# Designing a minibinder for an Acinetobacter BapA/Bap/LapF family prefix-like domain-containing protein

Target sequence: MKEIQLINKKTKEKIQMNADTVRIDQSSIVKIKISKSDIVQMSQDGTNLILVLRSGERLVVENFYANNHEDLTSSLVIEEQSGTLCG

Starting binder: DFEDNVDFIRDIIDDLIEQAEPKKISPKKAVEDIKLILELLLEELAEELEEEEEGEEGEEEKREKIKILYIYIYYLLEIYERYIDEKEKYKN

Backbone model:
Amino acid sequence: MKEIQLINKKTKEKIQMNADTVRIDQSSIVKIKISKSDIVQMSQDGTNLILVLRSGERLVVENFYANNHEDLTSSLVIEEQSGTLCG
Amino acid sequence: DFEDNVDFIRDIIDDLIEQAEPKKISPKKAVEDIKLILELLLEELAEELEEEEEGEEGEEEKREKIKILYIYIYYLLEIYERYIDEKEKYKN
Repeated sequence: MKEIQLINKKTKEKIQMNADTVRIDQSSIVKIKISKSDIVQMSQDGTNLILVLRSGERLVVENFYANNHEDLTSSLVIEEQSGTLCG
Repeated sequence: DFEDNVDFIRDIIDDLIEQAEPKKISPKKAVEDIKLILELLLEELAEELEEEEEGEEGEEEKREKIKILYIYIYYLLEIYERYIDEKEKYKN
């Protein structure tokens, strides 16, 4: 499981979780605390975003691509686990 | 340290811009997304500053500098948005 934060782009509501699968219902920023080097493959399965990690783990963001038109798109942000903390 | 946090912010900005181009997201919308992330990071830093004990004075000062950096970048983005709005008027 990985730390995932969902930020609704319209309401600014934040949801923090530890999961391997998350589902978004509205255009959101998906912030995942992992190293970019741990991501081996990024792929689309229907409307879902799938990240395959170096460990063999999979992260699935359901509906990530559900509305790629207009201003309703979702965005992915990869945050290194120590990226926001000094020293 | 401070340089690592500058690199982190730059990476976030680059990632959001890269995601915006193939989806034909307007520059203004991309800036709105970047500002939203900066607001969240500012909230996280503010919570960390309040939760940190006085044990390491140097660490608290570093986090305060990073907070000021995020506020400065947020302010610059607001100015850039106003510039985009003015430029859009004169294009027509």

Every structure and every effect on binding described here was predicted by computation, not measured.

## Helix 3 and the end of helix 1

Trial 1 made the edit R63V, and the result was neither a better nor a poorer predicted binder than the reference, meaning the best design so far. Neither arginine nor valine at this helix 3 position made a lasting contact with the target. The starting design remained the reference.

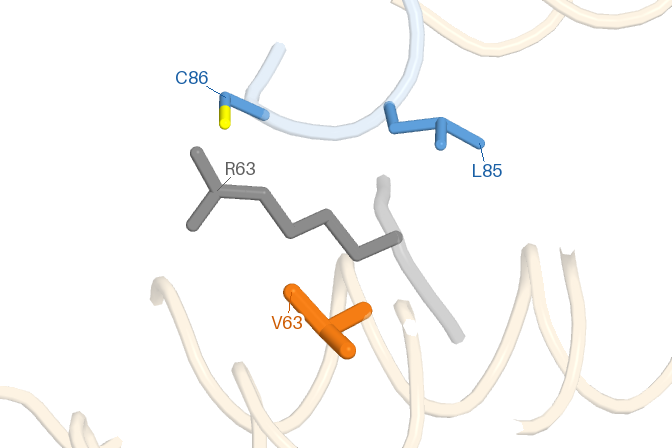
R63V near target Leu85 and Cys86, with the old side chain in gray, the new one in orange and target residues in blue. Here and below, any dashes link polar atoms that lie close in one sampled model; the discussion ignores those that don't recur across predictions.

In trial 2, K23R left predicted binding about level and was not kept. Both side chains hydrogen-bonded from helix 1 to the backbone of target Ser74, but arginine lay against target Phe64 and Tyr65 instead of Thr73. Elsewhere, binder Lys29 gained target Glu70, while binder Leu40 and Glu43 lost target Lys14. Gains and losses may have cancelled.

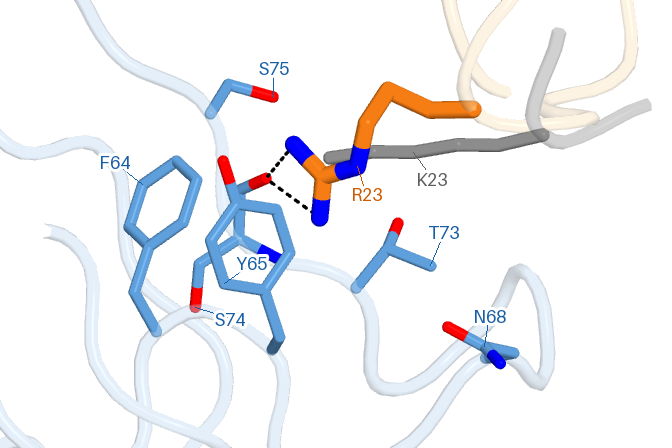
K23R among target Phe64, Tyr65, Thr73 and Ser74.

## Helix 2 and neighbouring positions

Trial 3 combined F8Q, D33E and L36D, giving a far poorer predicted binder that was discarded. No reliable bound structure emerged. In the reference, binder Phe8 rested on target Glu79, binder Asp33 formed a salt bridge with target Lys9, and binder Leu36 nestled among target Ile7, Lys9, Lys12 and Ile29. Burying aspartate against isoleucines would plausibly be costly, but the trial did not separate the edits.

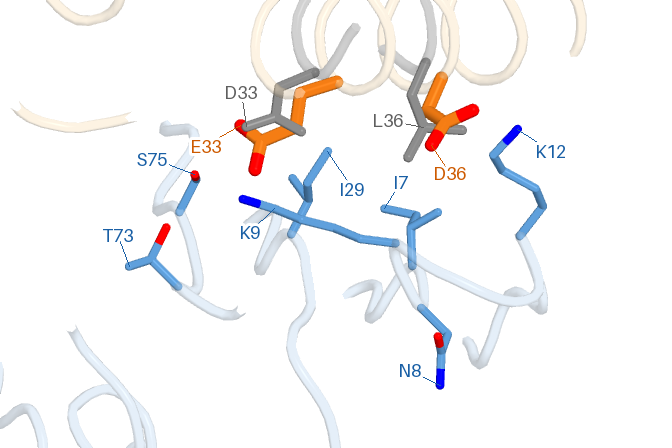
L36D and D33E, overlaid on the reference pose, near target Ile7, Lys9, Lys12 and Ile29.

The edit in trial 4, L41Y, produced a better predicted binder and became the reference. Leucine at this helix 2 position had only grazed target Lys31. Tyrosine lay against target Glu79 and Leu85 and hydrogen-bonded to Glu79. An aromatic ring tipped with a hydroxyl can serve nonpolar and acidic neighbours together, which probably explains the gain.

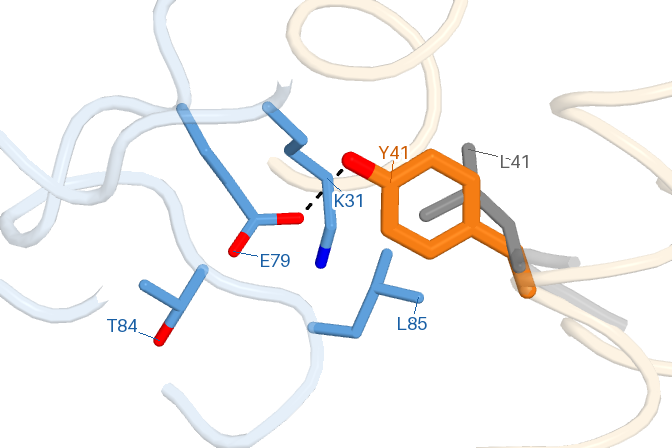
L41Y beside target Lys31, Glu79 and Leu85.

With D1S, N5R and E44D, trial 5 was a much poorer predicted binder and was set aside. Binder Asp1 had made no persistent contact, whereas binder Asn5 had touched target Leu85 and binder Glu44 had paired with target Lys31. The variant could not be placed with confidence, so what became of those contacts was unknown.

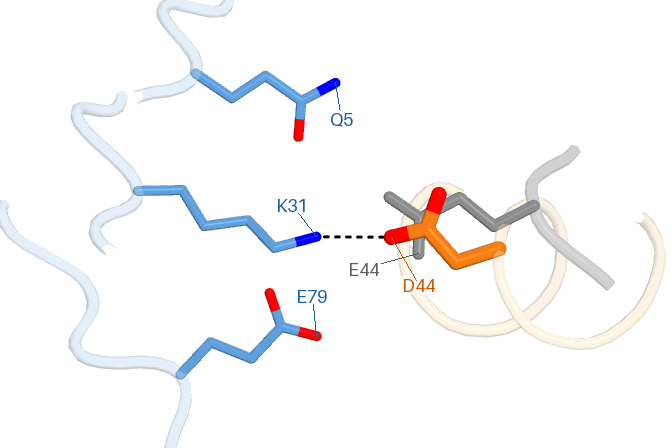
E44D near target Gln5, Lys31 and Glu79.

Trial 6 introduced I25G, L40F and L45A. This was a far poorer predicted binder, with no dependable pose, and the reference stood. Binder Ile25 had contacted target Thr73, binder Leu40 had covered target Gln5, Ile7 and Lys14, and binder Leu45 had met target Leu85. Glycine and alanine remove nonpolar surface, while phenylalanine demands extra room; either effect could have contributed.

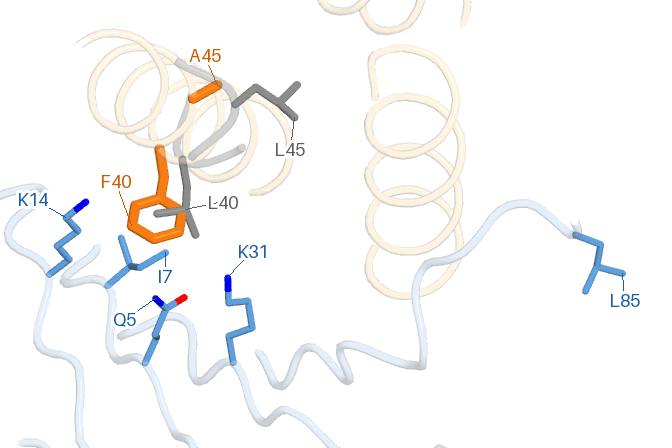
L40F and L45A with target Gln5, Ile7, Lys14 and Leu85.

## The loop after helix 1 and the flanking helices

In trial 7, K24G, I25V and K65A together made a better predicted binder, and all were carried forward. Binder position 24 only brushed target Glu70, before and after. Valine at 25 lightly touched target Glu70 and Thr73, where isoleucine had sat firmly on Thr73, and position 65 in helix 3 stayed clear of the target. These contacts did not explain the gain, although glycine may have eased the loop's turn.

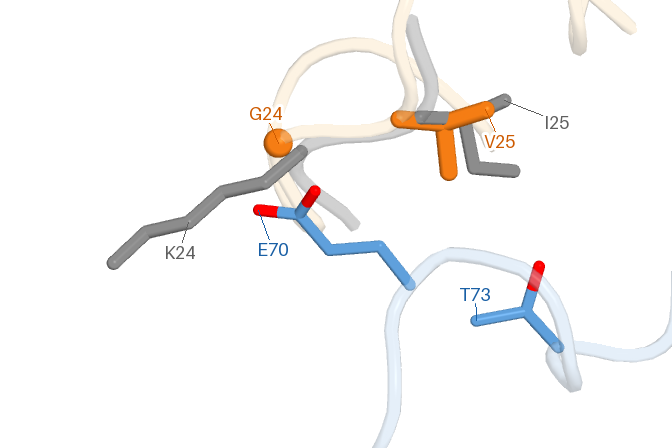
I25V and K24G near target Glu70 and Thr73.

Trial 8 tested F8W, G24I and L69Y, which yielded a much poorer predicted binder and were dropped. Binder Phe8 had lain against target Glu79 and Leu85, binder Leu69 had also met Leu85, and binder Gly24 had skimmed target Glu70. Every replacement was bulkier, so crowding or loop strain was conceivable, but there was no trustworthy pose to inspect.

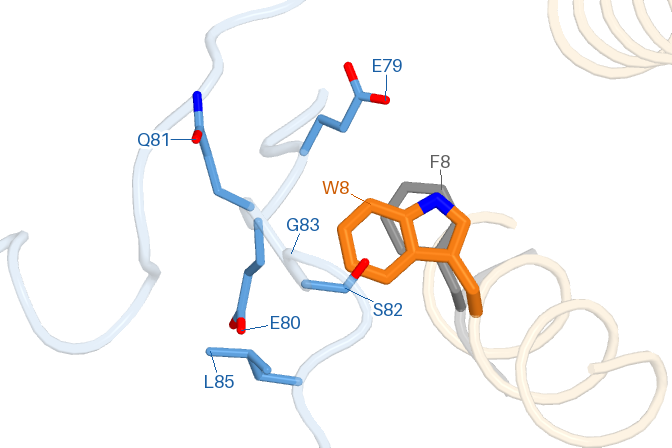
F8W beside target Glu79, Gly83 and Leu85.

## The face of helix 2

L40K alone, in trial 9, gave a far poorer predicted binder and was rejected. Its placement on the target was uncertain. Leucine had fitted among target Gln5, Ile7, Lys14 and Lys31. A lysine there would bring positive charge close to the target's own lysines and cover Ile7 less well, a likely reason for the loss.

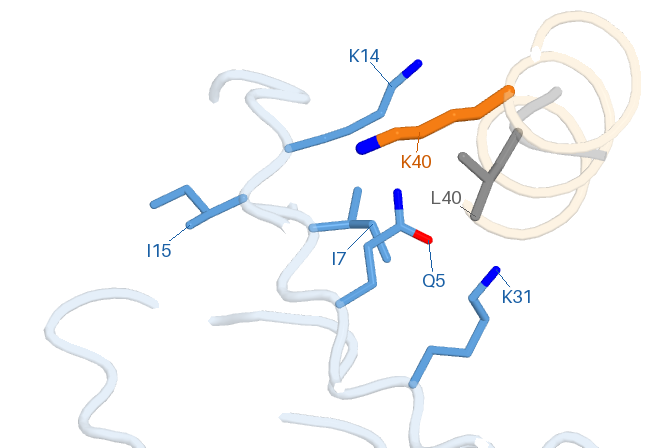
L40K, superimposed on the reference pose, among target Gln5, Ile7, Lys14 and Lys31.

Trial 10 made only D33E, and it too was a far poorer predicted binder, leaving the reference unchanged. Aspartate had lain against target Lys9 and formed a salt bridge with it; with glutamate, no convincing complex was found. Since the charge was preserved, the site apparently depended on side-chain length or geometry. This edit might also have sufficed to cause the loss in trial 3.

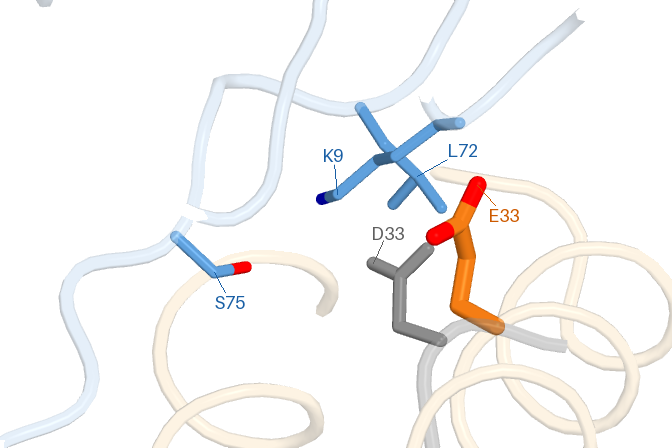
D33E near target Lys9, Leu72 and Ser75.

The edits of trial 11 were V25T, L36G and K62E. They made a much poorer predicted binder, without a reliable pose, and none was retained. Binder Val25 had been marginal to the interface and binder Lys62 outside it. Glycine at 36 removed the side chain covering target Ile7 and Ile29, and it also tends to destabilize helices. That made L36G the leading suspect, though an unproven one.

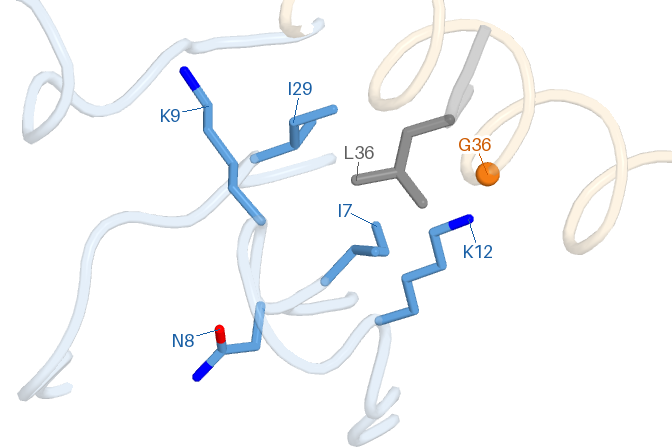
L36G, overlaid on the reference pose, facing target Ile7, Lys9, Lys12 and Ile29.

## The periphery and the centre of the interface

Trial 12 brought together D1S, E21R and L77I, and this better predicted binder became the reference. The edits lay at the N terminus, in helix 1 and in helix 3, and none of these positions held a contact with the target before or after. An effect on the binder's fold or overall charge was possible, but the contacts offered no explanation.

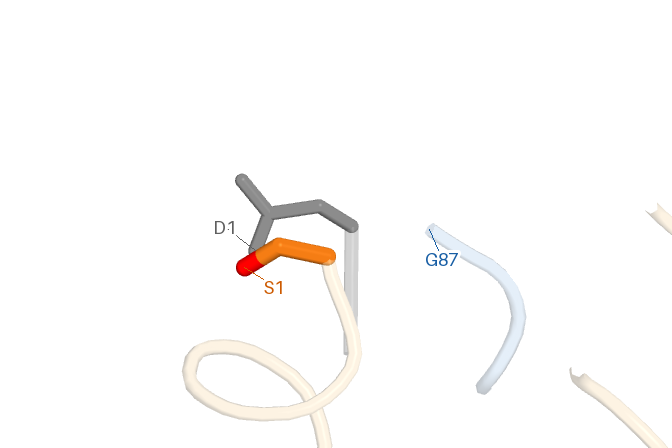
D1S near target Gly87.

In trial 13, L40V gave a better predicted binder and was adopted. Valine kept leucine's contacts with target Ile7 and Lys14. Nearby, binder Ile37 settled onto target Ile29 and binder Glu39 formed a salt bridge with target Lys12, although binder Gln19 lost touch with target Ser75. A smaller nonpolar side chain may have let helix 2 sit more snugly on the target's strands, consistent with the poor showing of the lysine and phenylalanine variants.

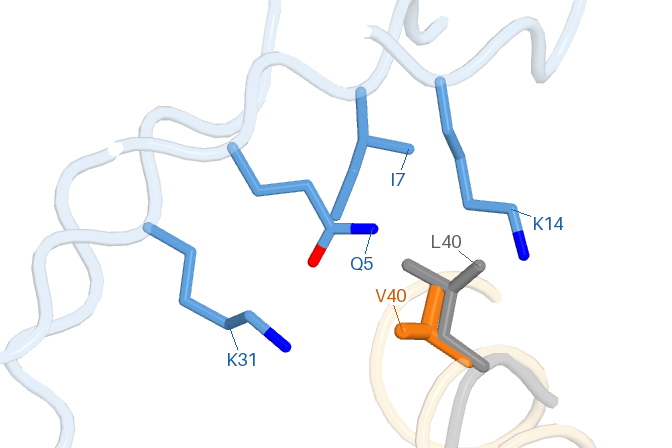
L40V among target Gln5, Ile7, Lys14 and Lys31.

## The edges of the interface and helix 2

Trial 14 isolated N5R, which was a poorer predicted binder and was not kept. Asparagine, early in helix 1, had both touched target Leu85 and hydrogen-bonded to its backbone. Arginine kept the touch but lost the bond, suggesting that the short amide suited this backbone better. Binder Lys29 also moved away from the like charge of target Lys9, without offsetting the loss.

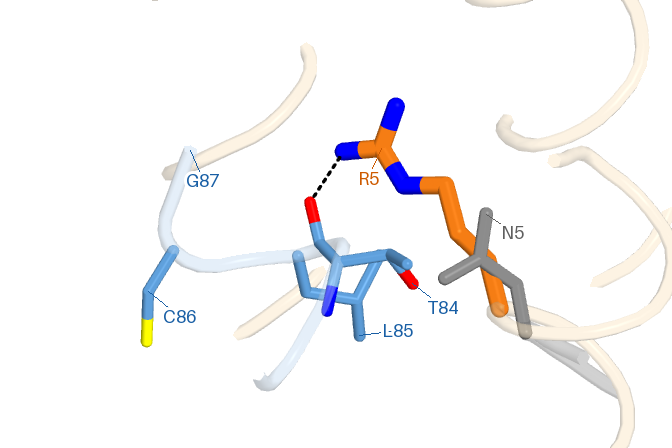
N5R beside target Thr84, Leu85 and Cys86.

E61K, in trial 15, was about as good a predicted binder as the reference, which stayed in place. This helix 3 position engaged the target with neither side chain, so the charge reversal had no partner to attract or repel directly.

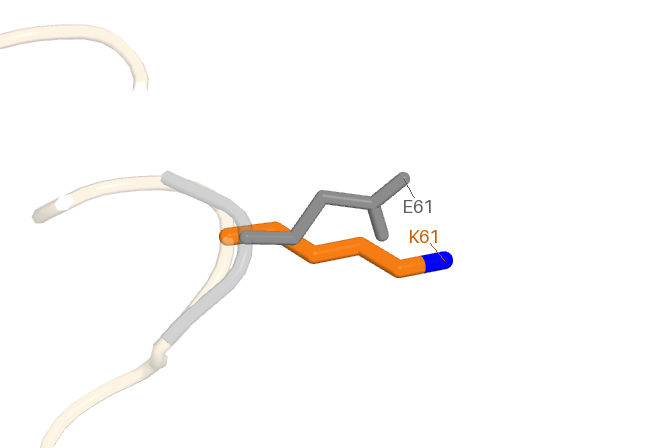
E61K, with no target residue close enough to be drawn.

Trial 16 tried E44D by itself; predicted binding was essentially unchanged, and the edit was not adopted. Glutamate had formed a salt bridge with target Lys31 while lying near the negative charge of target Glu79. The shorter aspartate scarcely reached Lys31 but escaped Glu79, and binder Phe8 gained target Gly83. Attraction and repulsion were perhaps given up in similar measure.

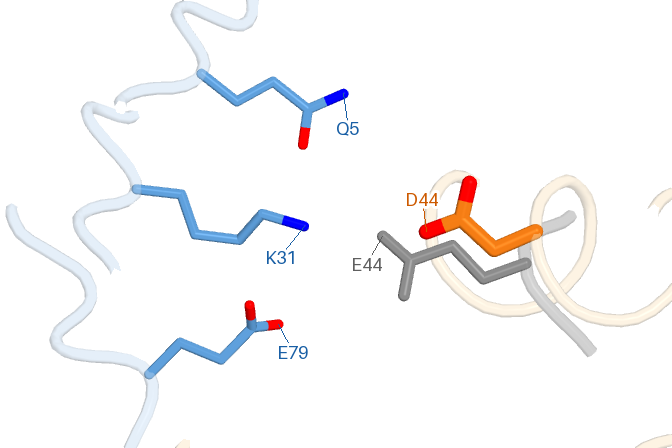
E44D near target Gln5, Lys31 and Glu79.

When trial 17 combined N5R, E44D and E61K, the result was a poorer predicted binder and was discarded. The pose shifted. Binder Arg5 left target Leu85, binder Asp44 turned to target Gln5 and Lys14, and binder Lys61 remained uninvolved. Binder Phe8 gained target Val77, but the binder lost contacts with target Leu76, Lys9 and Lys12. The decline was consistent with that of N5R alone.

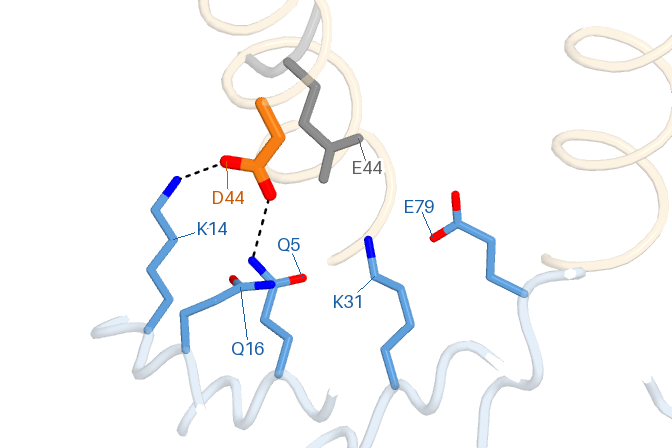
E44D with target Gln5, Lys14, Lys31 and Glu79.

Trial 18 joined K29S to E44D and E61K, producing a far poorer predicted binder that was not retained. Binder Lys29 had rested on target Asp71, close to target Lys9; serine hydrogen-bonded to Asp71 instead. Binder Asp44 bridged to target Lys31, and position 61 still made no contact. Binder Gln19 regained target Ser75, while binder Glu39 lost target Lys12. Suspicion fell on K29S because the other edits were individually neutral, but the combination could have been responsible, and these modest contact changes did not account for so large a drop.

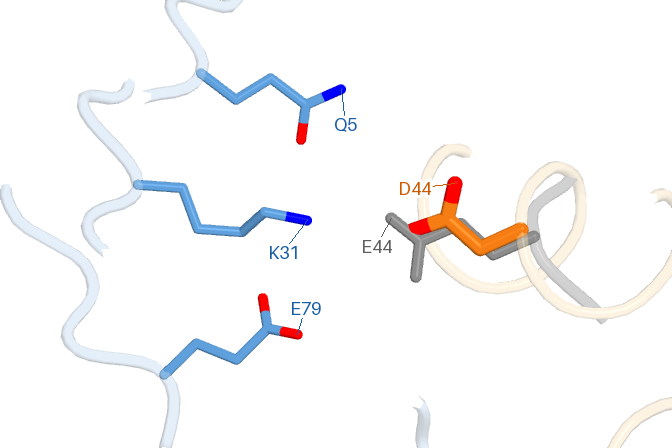
E44D beside target Gln5, Lys31 and Glu79.

In trial 19, N5M, S26N and I37D gave a much poorer predicted binder, and the reference was unchanged. No credible pose was obtained. Binder Asn5 had hydrogen-bonded to the backbone of target Leu85, binder Ser26 had hydrogen-bonded to target Asp71, and binder Ile37 had covered target Ile29. Methionine cannot reproduce the amide's bond, and aspartate is ill suited to a nonpolar partner, but blame could not be apportioned.

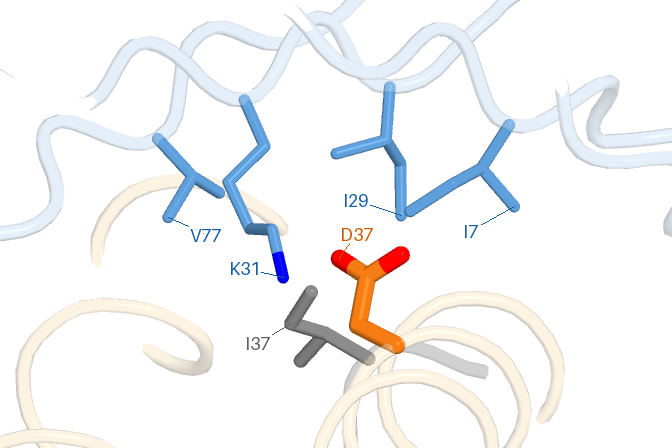
I37D, laid onto the reference pose, near target Ile7, Ile29, Lys31 and Val77.

## What the target wants from a binder

The best design was that of trial 13, a far better predicted binder than the start, with a confidently modelled interface. It carried D1S, E21R, K24G, I25V, L40V, L41Y, K65A and L77I.

Final binder: SFEDNVDFIRDIIDDLIEQARPKGVSPKKAVEDIKLILEVYLEELAEELEEEEEGEEGEEEKREAIKILYIYIYYLIEIYERYIDEKEKYKN

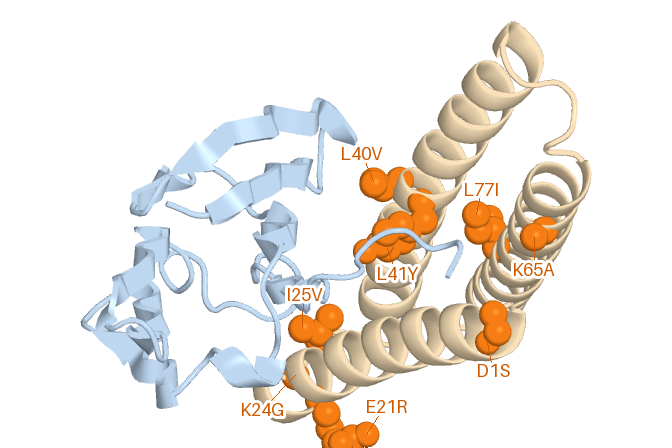
The final complex, with the target in pale blue, the binder in pale orange and the side chains changed from the start as orange spheres.

The predictions favored nonpolar side chains at binder positions 36, 37 and 40, over target Ile7 and Ile29, with compact valine preferred at 40. They also favored Tyr41, which joined binder Phe8, Ile9 and Leu69 around target Leu85 while hydrogen-bonding to target Glu79. Binder Ile12 and Leu16 covered target Val77, although neither was varied.

Around this core, the modelled interface paired binder Asp15, Asp33, Glu39, Glu43 and Glu44 with target Lys36, Lys9, Lys12, Lys14 and Lys31, respectively. Length mattered at 33, where aspartate was strongly preferred to glutamate, whereas 44 accepted either. Binder Asn5 and Gln19 supplied amides to the target backbone, and binder Ser26 bonded to target Asp71.

The predictions argued most directly against lysine at 40, glutamate at 33 and arginine at 5. On the weaker evidence of combined edits, they also disfavored acids at 36 or 37, glycine at 36, serine at 29 and bulkier rings around target Leu85 at binder positions 8 and 69.